Student: The target is an NADPH-dependent FMN reductase-like domain-containing protein from Alphaproteobacteria. Its site is a helix with an adjoining loop and a nearby strand, and the binder is an antibody Fv.

Target sequence: MTKIGIIIGSNRAVSQSARIGDYVQKRLEESDRDTVCDIFSLRDLDIPLWTEDKWKPDSEMSKDWSKISTRIAECDGFVVVAPEWAGMVPPHLKNFLLMCDKGELAHKSAMLIAISSGMGGAYPIAELRMSGYKNNFLMWLPDHMILRNVGSLFTEEVPTELDISLTERLRYSLAFLTDMADAIKPVRARNQNLKKYKFGM

Starting heavy and light chains: VH: EVQLEESGPELVKPGASVKISCKASGYTYDLYISNWLRQKPGQGLEWIGWVYKEDIRYNEKFKDKATLTADTSSSIVYMHLSSLTSDDNAVYFCTRREVFDGENYWGEGTLLTVSS VL: DILMTQTPLSLPVSLGDQASISCRSSQSLSYDNLNLFFEWYLQKPGQSPTLLIYKASNRASGVPDRFSGSGSGTDFTLKISRVEAEDLGVYYCFQSAETPNTFGAGTKLEVK

Folding the sequences together gives this model.
């Protein structure tokens, strides 16, 4: 049983990120791998902006986070769906990554999916690959997707040829994510020193 | 090398039906979109439709004429043409396009002759 | 339906000349990095069409470097830098960005 967390990086009530997250979940559930998904919708989780109360174990921020933290820690790998807002990763998604300071993501593989209503999407990929792993020790996989003109993708009952092309690339990347998530479990289990350092360099 | 083998030439009477096959062989990935096309004598090429797994799209012009199917256990796709007339005289090509690479492989064509 | 308009329909050349064939679509086919669904074909007499160019600019396996494709959006061009006898035949452009997929009417490349 491999558990994949799907992090939906939009806090909007109606979002293409949520729709793409659902599409990813269905592709994972259709695979011949024994995979279970947990959905982390930043809209639904209502995570407060980080403050130094995060360092206080009995604060309301820490208590509320601990429930979410436990769910994240139970995942073996992740898919991160990141919309591009004003050329940036959404602030709520960056905040989610900042809140993961208890090893919840550590030494686990993740796949990036950037989405854009237009021709963007490259900037969130670059931003998250540059620094989105530093203190949380997440391992970005080399493959990612950028879904441009996302409102037109995966909307028809019979897929377009573009939908077919993108979906088969998605299946390829999700298969690699799932296999890596499963293969690296023993590494975390047998190496107690992986959590020796709280901060990356 | 990918090769597409179409069924041989067909000579049929008006009003009949025919089923044309296309079998792929050679080293390939399993991910192909299979197309059917028509070329009437001295004319250009017309797209009839494609098959990908269980998904099928048709050119509306051919929707009442052609039915596309695939054998999921083999590398064979089929096109059934019904209610044939002399207007259906043509060479019918199958093609397969690799989903990732975009290269398209062509069969040699099936000559269909509808005669009185 | 996307109409693919080729010009010219007939292109007489002397061997060794440069040749240029144009294809215009009635709608934009895609952004530059999504030209996945535009192709050029050559059909020699009595043969099946063979792929020359895919993704608007990529030469298919075995195609000589005298063939080049360019363009995006609605305007695409095939160039042959030095026409050889084996290049004679009918050239078709093709789009698969939308169904029905459509071909141009063809350009016959022939010796003067």

How do they meet?

Tutor: Structures and effects on binding alike are computed by a model, not measured. Numbering runs sequentially along each chain, without an antibody scheme. The site is largely acidic, with Glu156 in the loop and Glu161 and Glu168 on the helix, but Val158, Pro159, Leu162 and Ile164 offer nonpolar surface.

Student: The first candidate changes heavy aspartate 55 to tyrosine, in CDR-H2. What happens?

Tutor: The modelled interaction gets much stronger, and this becomes the working design. Heavy Asp55 rests against target Pro159, whereas tyrosine covers Val158 as well. The ring probably suits this nonpolar patch, and removing a negative charge near an acidic loop may also help. The gain comes despite a lost hydrogen bond between light Ser96 and target Glu161.

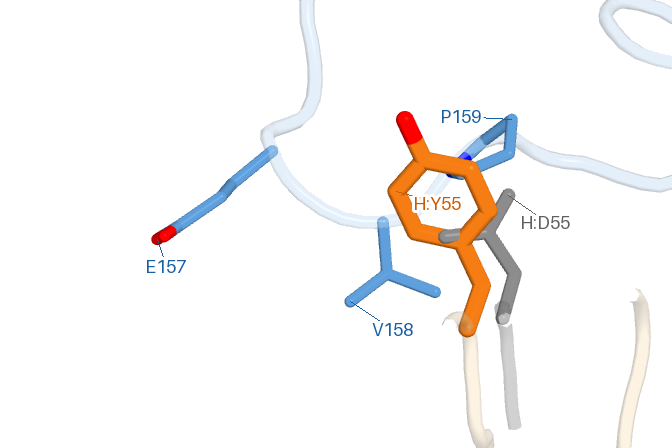
Heavy aspartate 55 to tyrosine, with the old side chain gray, the new one orange, and target Glu157, Val158 and Pro159 blue. Here and below, any dashes link polar atoms that lie close in one sampled model; the text follows the consensus of the predictions, so the two can differ.

Student: What about light alanine 56 to glycine in CDR-L2, together with light alanine 97 to methionine in CDR-L3?

Tutor: The pair is predicted to be advantageous, and both join the working design. Neither position touches the target consistently, before or after, so the contacts don't explain the gain. Nor can either mutation be credited alone.

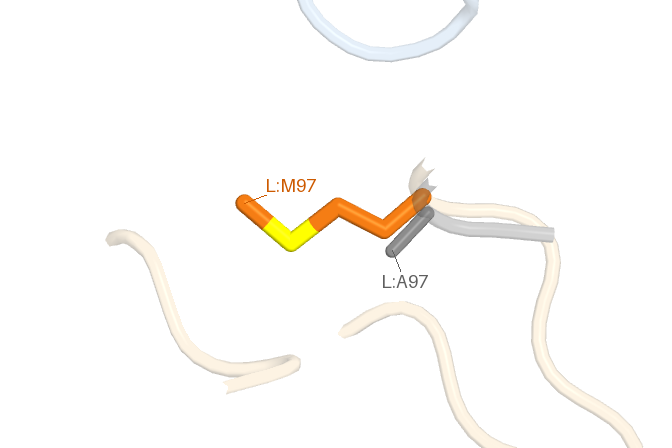
Light alanine 97 to methionine, with no target residue close enough to draw.

Student: And light tyrosine 31 to arginine, in CDR-L1?

Tutor: The modelled interaction gets weaker, so tyrosine stays. In the working design it hydrogen-bonds to the backbone of target Arg148 and nestles against that residue, Leu153, Leu162 and Leu166. Arginine keeps only the contact with Leu162, and light Asn35 loses its own packing against that leucine. A positive charge might seem attractive for an acidic site, but this leucine-rich corner probably prefers an aromatic ring.

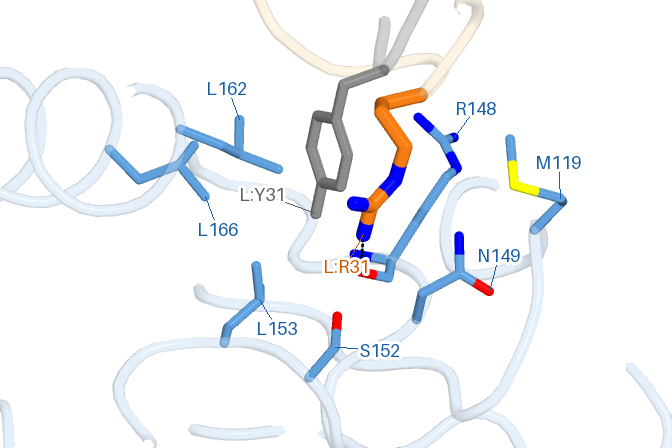
Light tyrosine 31 to arginine, among target residues including Arg148, Leu153, Leu162 and Leu166.

Student: How does light glutamate 98 to glutamine fare?

Tutor: It is predicted to be tolerated, without a gain, and isn't carried forward. Neither side chain at this CDR-L3 position settles against the target, which may be why removing the charge matters little.

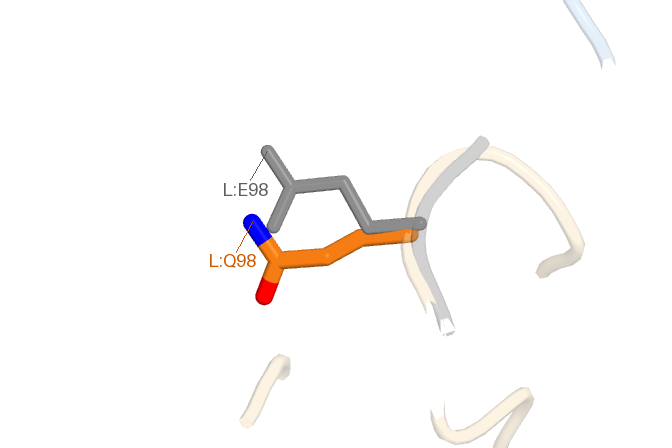
Light glutamate 98 to glutamine, with no target residue in drawing range.

Student: In CDR-H3, what comes of heavy phenylalanine 100 to isoleucine?

Tutor: The modelled interaction is about the same, so the working design stands. The ring only grazes target Glu168, and isoleucine makes no lasting contact. Heavy Tyr52 also stops packing against Glu168, with no evident cost.

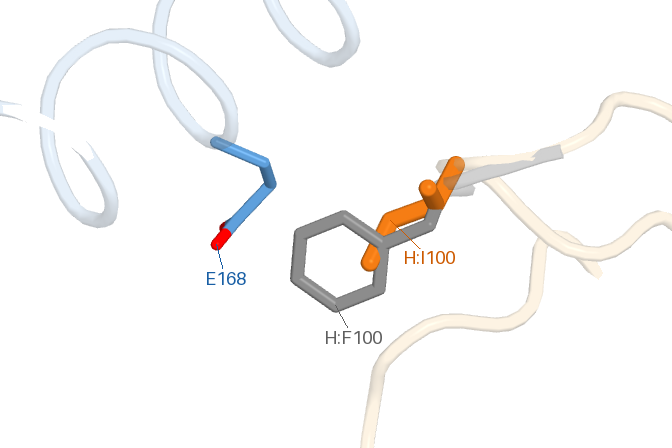
Heavy phenylalanine 100 to isoleucine, near target Glu168.

Student: Suppose we pair light leucine 36 to isoleucine with light phenylalanine 38 to leucine?

Tutor: The prediction is neutral, and neither is kept. Both CDR-L1 positions stay hydrophobic, and neither engages the target in either form. Elsewhere, heavy Arg57 loses its packing against target Thr160, apparently a dispensable contact.

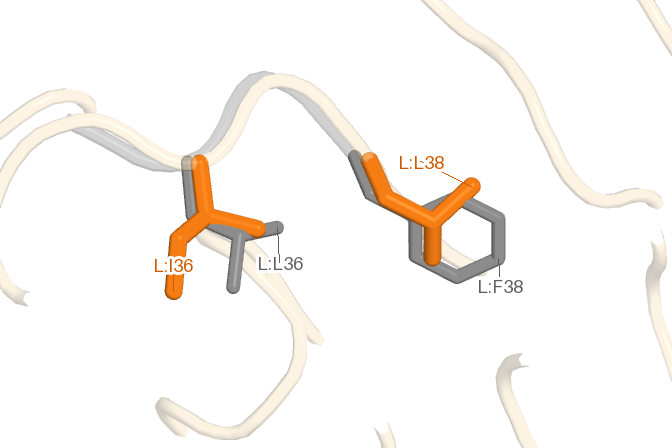
Light leucine 36 to isoleucine and phenylalanine 38 to leucine, with no target residue near enough to show.

Student: What if heavy phenylalanine 100 to isoleucine comes with light leucine 34 to glutamate?

Tutor: Together they are predicted to be tolerated, leaving the working design as it is. Heavy Phe100 gives up its faint contact with target Glu168, and light Leu34, in CDR-L1, its brush with target Arg169. Glutamate could in principle pair with that arginine, but no stable salt bridge appears.

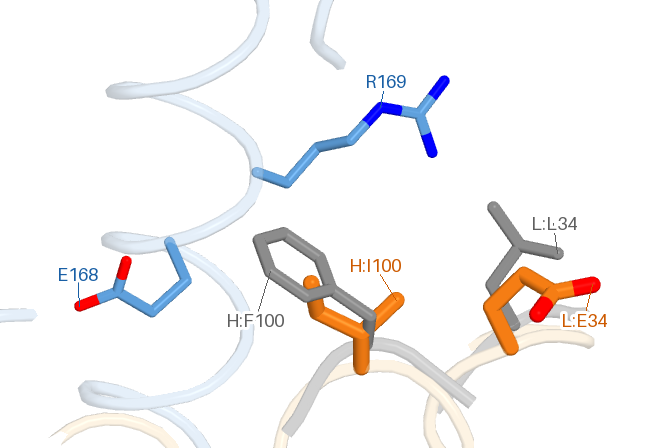
Heavy phenylalanine 100 to isoleucine and light leucine 34 to glutamate, with target Glu168 and Arg169.

Student: What does light threonine 99 to alanine do?

Tutor: It makes little difference to the modelled interaction, so threonine remains. This CDR-L3 position has no persistent target contact with or without its hydroxyl group. Heavy Arg57 again comes away from target Thr160 without a clear penalty.

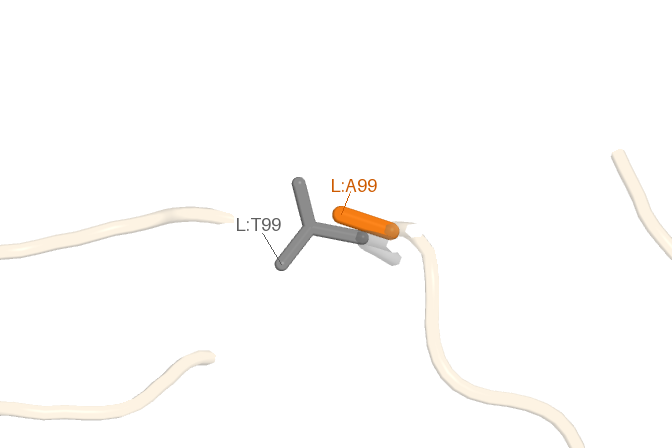
Light threonine 99 to alanine, with no target residue close enough to appear.

Student: And light leucine 34 to glutamine?

Tutor: Predicted binding holds level, and the mutation is set aside. The glancing contact with target Arg169 disappears. Since glutamate is also accepted here, leucine's nonpolar side chain seems to add little to the interface.

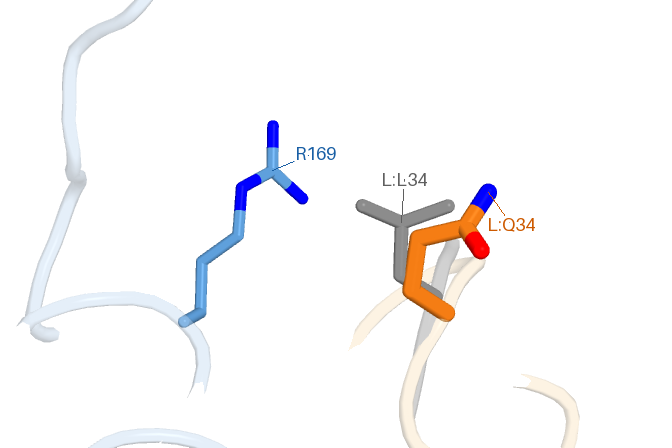
Light leucine 34 to glutamine, beside target Arg169.

Student: How about heavy asparagine 104 to valine, in CDR-H3?

Tutor: This candidate is predicted to be tolerated but no better, and isn't adopted. Neither residue holds a contact with the target, so valine's hydrophobic surface presumably has nothing there to cover.

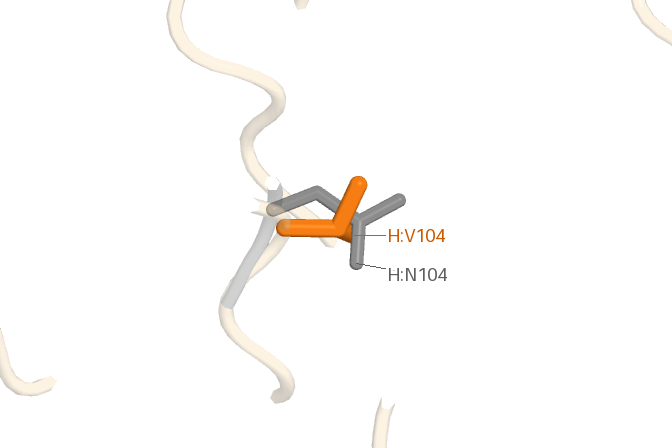
Heavy asparagine 104 to valine, with no target residue within drawing distance.

Student: Take heavy arginine 97 to lysine, along with light phenylalanine 38 to leucine. What follows?

Tutor: The modelled interaction is essentially unchanged, and both original residues stay. In CDR-H3, lysine preserves the salt bridge that arginine makes with target Glu161, suggesting that either positive side chain can serve. Light position 38 still makes no regular target contact, while heavy Trp50 loses its packing against Glu161.

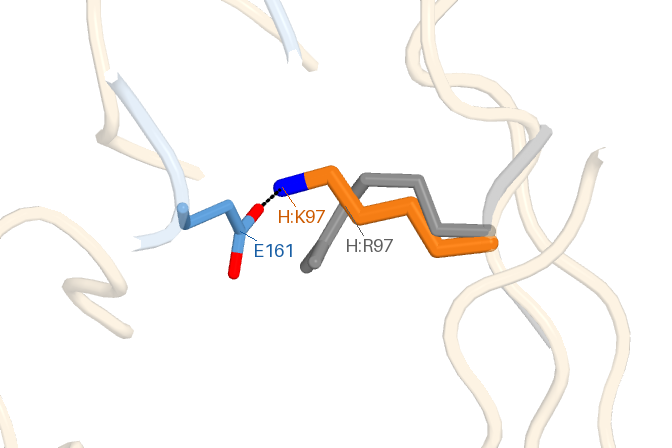
Heavy arginine 97 to lysine, with target Glu161.

Student: What is the result of heavy leucine 31 to lysine, in CDR-H1?

Tutor: No real change is predicted, so the working design keeps leucine. Both side chains lie against target Glu168. Lysine forms no salt bridge despite its opposite charge, and its carbon chain may simply stand in for leucine. Heavy Tyr52 loses its packing on the same glutamate.

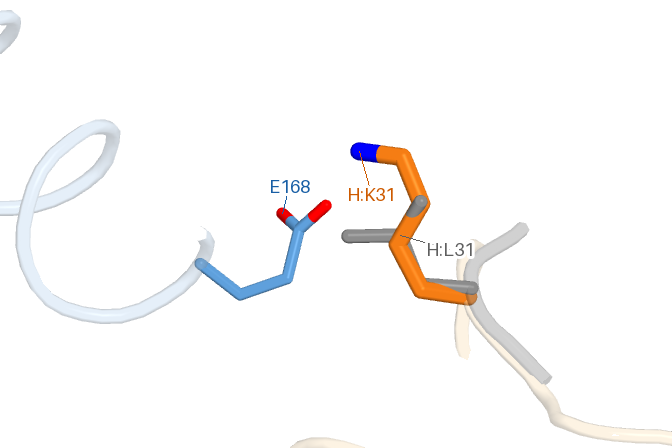
Heavy leucine 31 to lysine, next to target Glu168.

Student: And heavy arginine 57 to glycine, combined with heavy valine 99 to threonine?

Tutor: That combination is predicted to be damaging and is dropped. Heavy Arg57, in CDR-H2, forms a salt bridge with target Glu156, hydrogen-bonds to the backbone of Val158 and Pro159, and leans on Val158 and Thr160. Glycine, lacking a side chain, merely skims Val158. Heavy Val99, in CDR-H3, sits against target Ile164 and Glu168, while the more polar threonine hardly reaches Ile164. Heavy Tyr52 also loses its packing against Glu168. Losing the arginine's hold on the loop is a plausible cause, but the two mutations aren't tested separately.

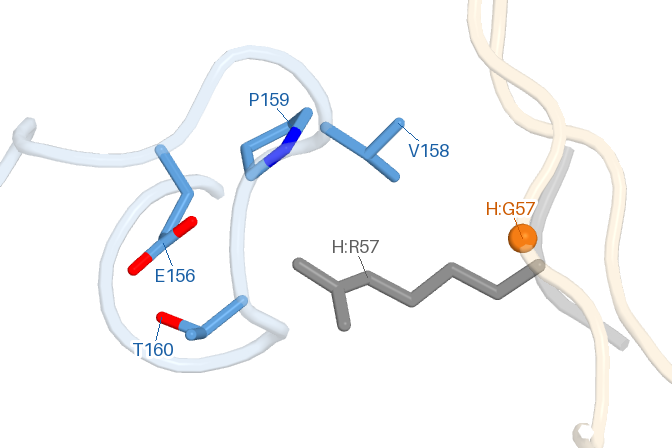
Heavy arginine 57 to glycine, with target Glu156, Val158, Pro159 and Thr160.

Student: What about heavy phenylalanine 100 to isoleucine plus light glutamate 98 to glutamine?

Tutor: They are predicted to be tolerated together, as each is alone, and neither is retained. Target Glu168 loses its slight contact with heavy Phe100 and its packing with heavy Tyr52. Light position 98 still finds no steady partner on the target.

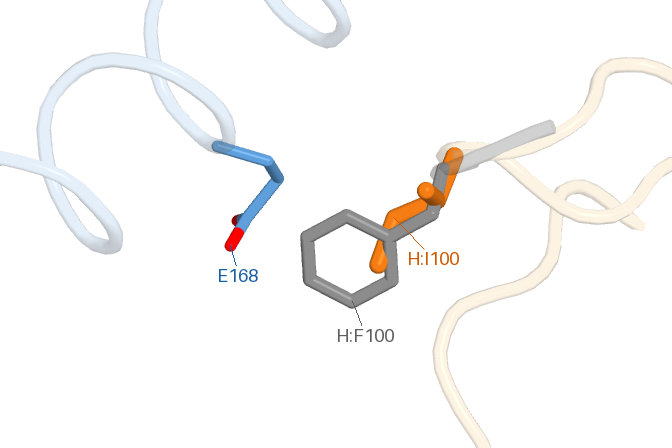
Heavy phenylalanine 100 to isoleucine, shown with target Glu168.

Student: Which design comes out best overall?

Tutor: The one carrying heavy aspartate 55 to tyrosine, light alanine 56 to glycine and light alanine 97 to methionine. Its modelled interaction is much stronger than the starting design's, and its interface is predicted with confidence.

Its sequences are: VH: EVQLEESGPELVKPGASVKISCKASGYTYDLYISNWLRQKPGQGLEWIGWVYKEYIRYNEKFKDKATLTADTSSSIVYMHLSSLTSDDNAVYFCTRREVFDGENYWGEGTLLTVSS VL: DILMTQTPLSLPVSLGDQASISCRSSQSLSYDNLNLFFEWYLQKPGQSPTLLIYKGSNRASGVPDRFSGSGSGTDFTLKISRVEAEDLGVYYCFQSMETPNTFGAGTKLEVK

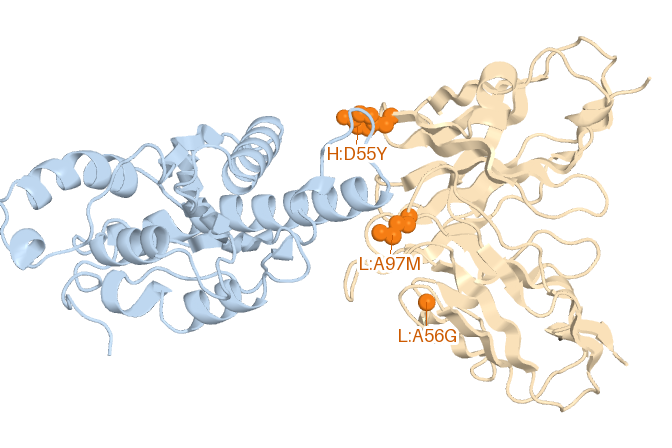
The whole final complex, with the target pale blue, the binder pale orange, and side chains that differ from the start as orange spheres.

Student: So what does this target want from a binder?

Tutor: The predictions favor aromatic rings on its nonpolar patches: heavy Tyr55 over target Val158 and Pro159, and light Tyr31 among target Leu153, Leu162 and Leu166, where it also bonds to the backbone of Arg148.

For the target's glutamates, the favored design supplies well-placed positive charges: heavy Arg57 for Glu156, heavy Lys53 for Glu168, and arginine or lysine at heavy position 97 for Glu161. Heavy Trp50 and light Asn101 add hydrogen bonds to Glu161, as heavy Tyr52 does to Glu168. Along the helix, heavy Ile33, Trp50, Tyr52 and Val99 surround target Ile164, and light Phe37 covers Leu162.

Light Gly56 and Met97 are favored as a pair, though their role is unexplained. The predictions argue against arginine at light position 31, and against shrinking heavy Arg57 to glycine while making heavy Val99 polar. Adding a complementary charge at the rim, where no salt bridge forms, brings no predicted gain in these candidates.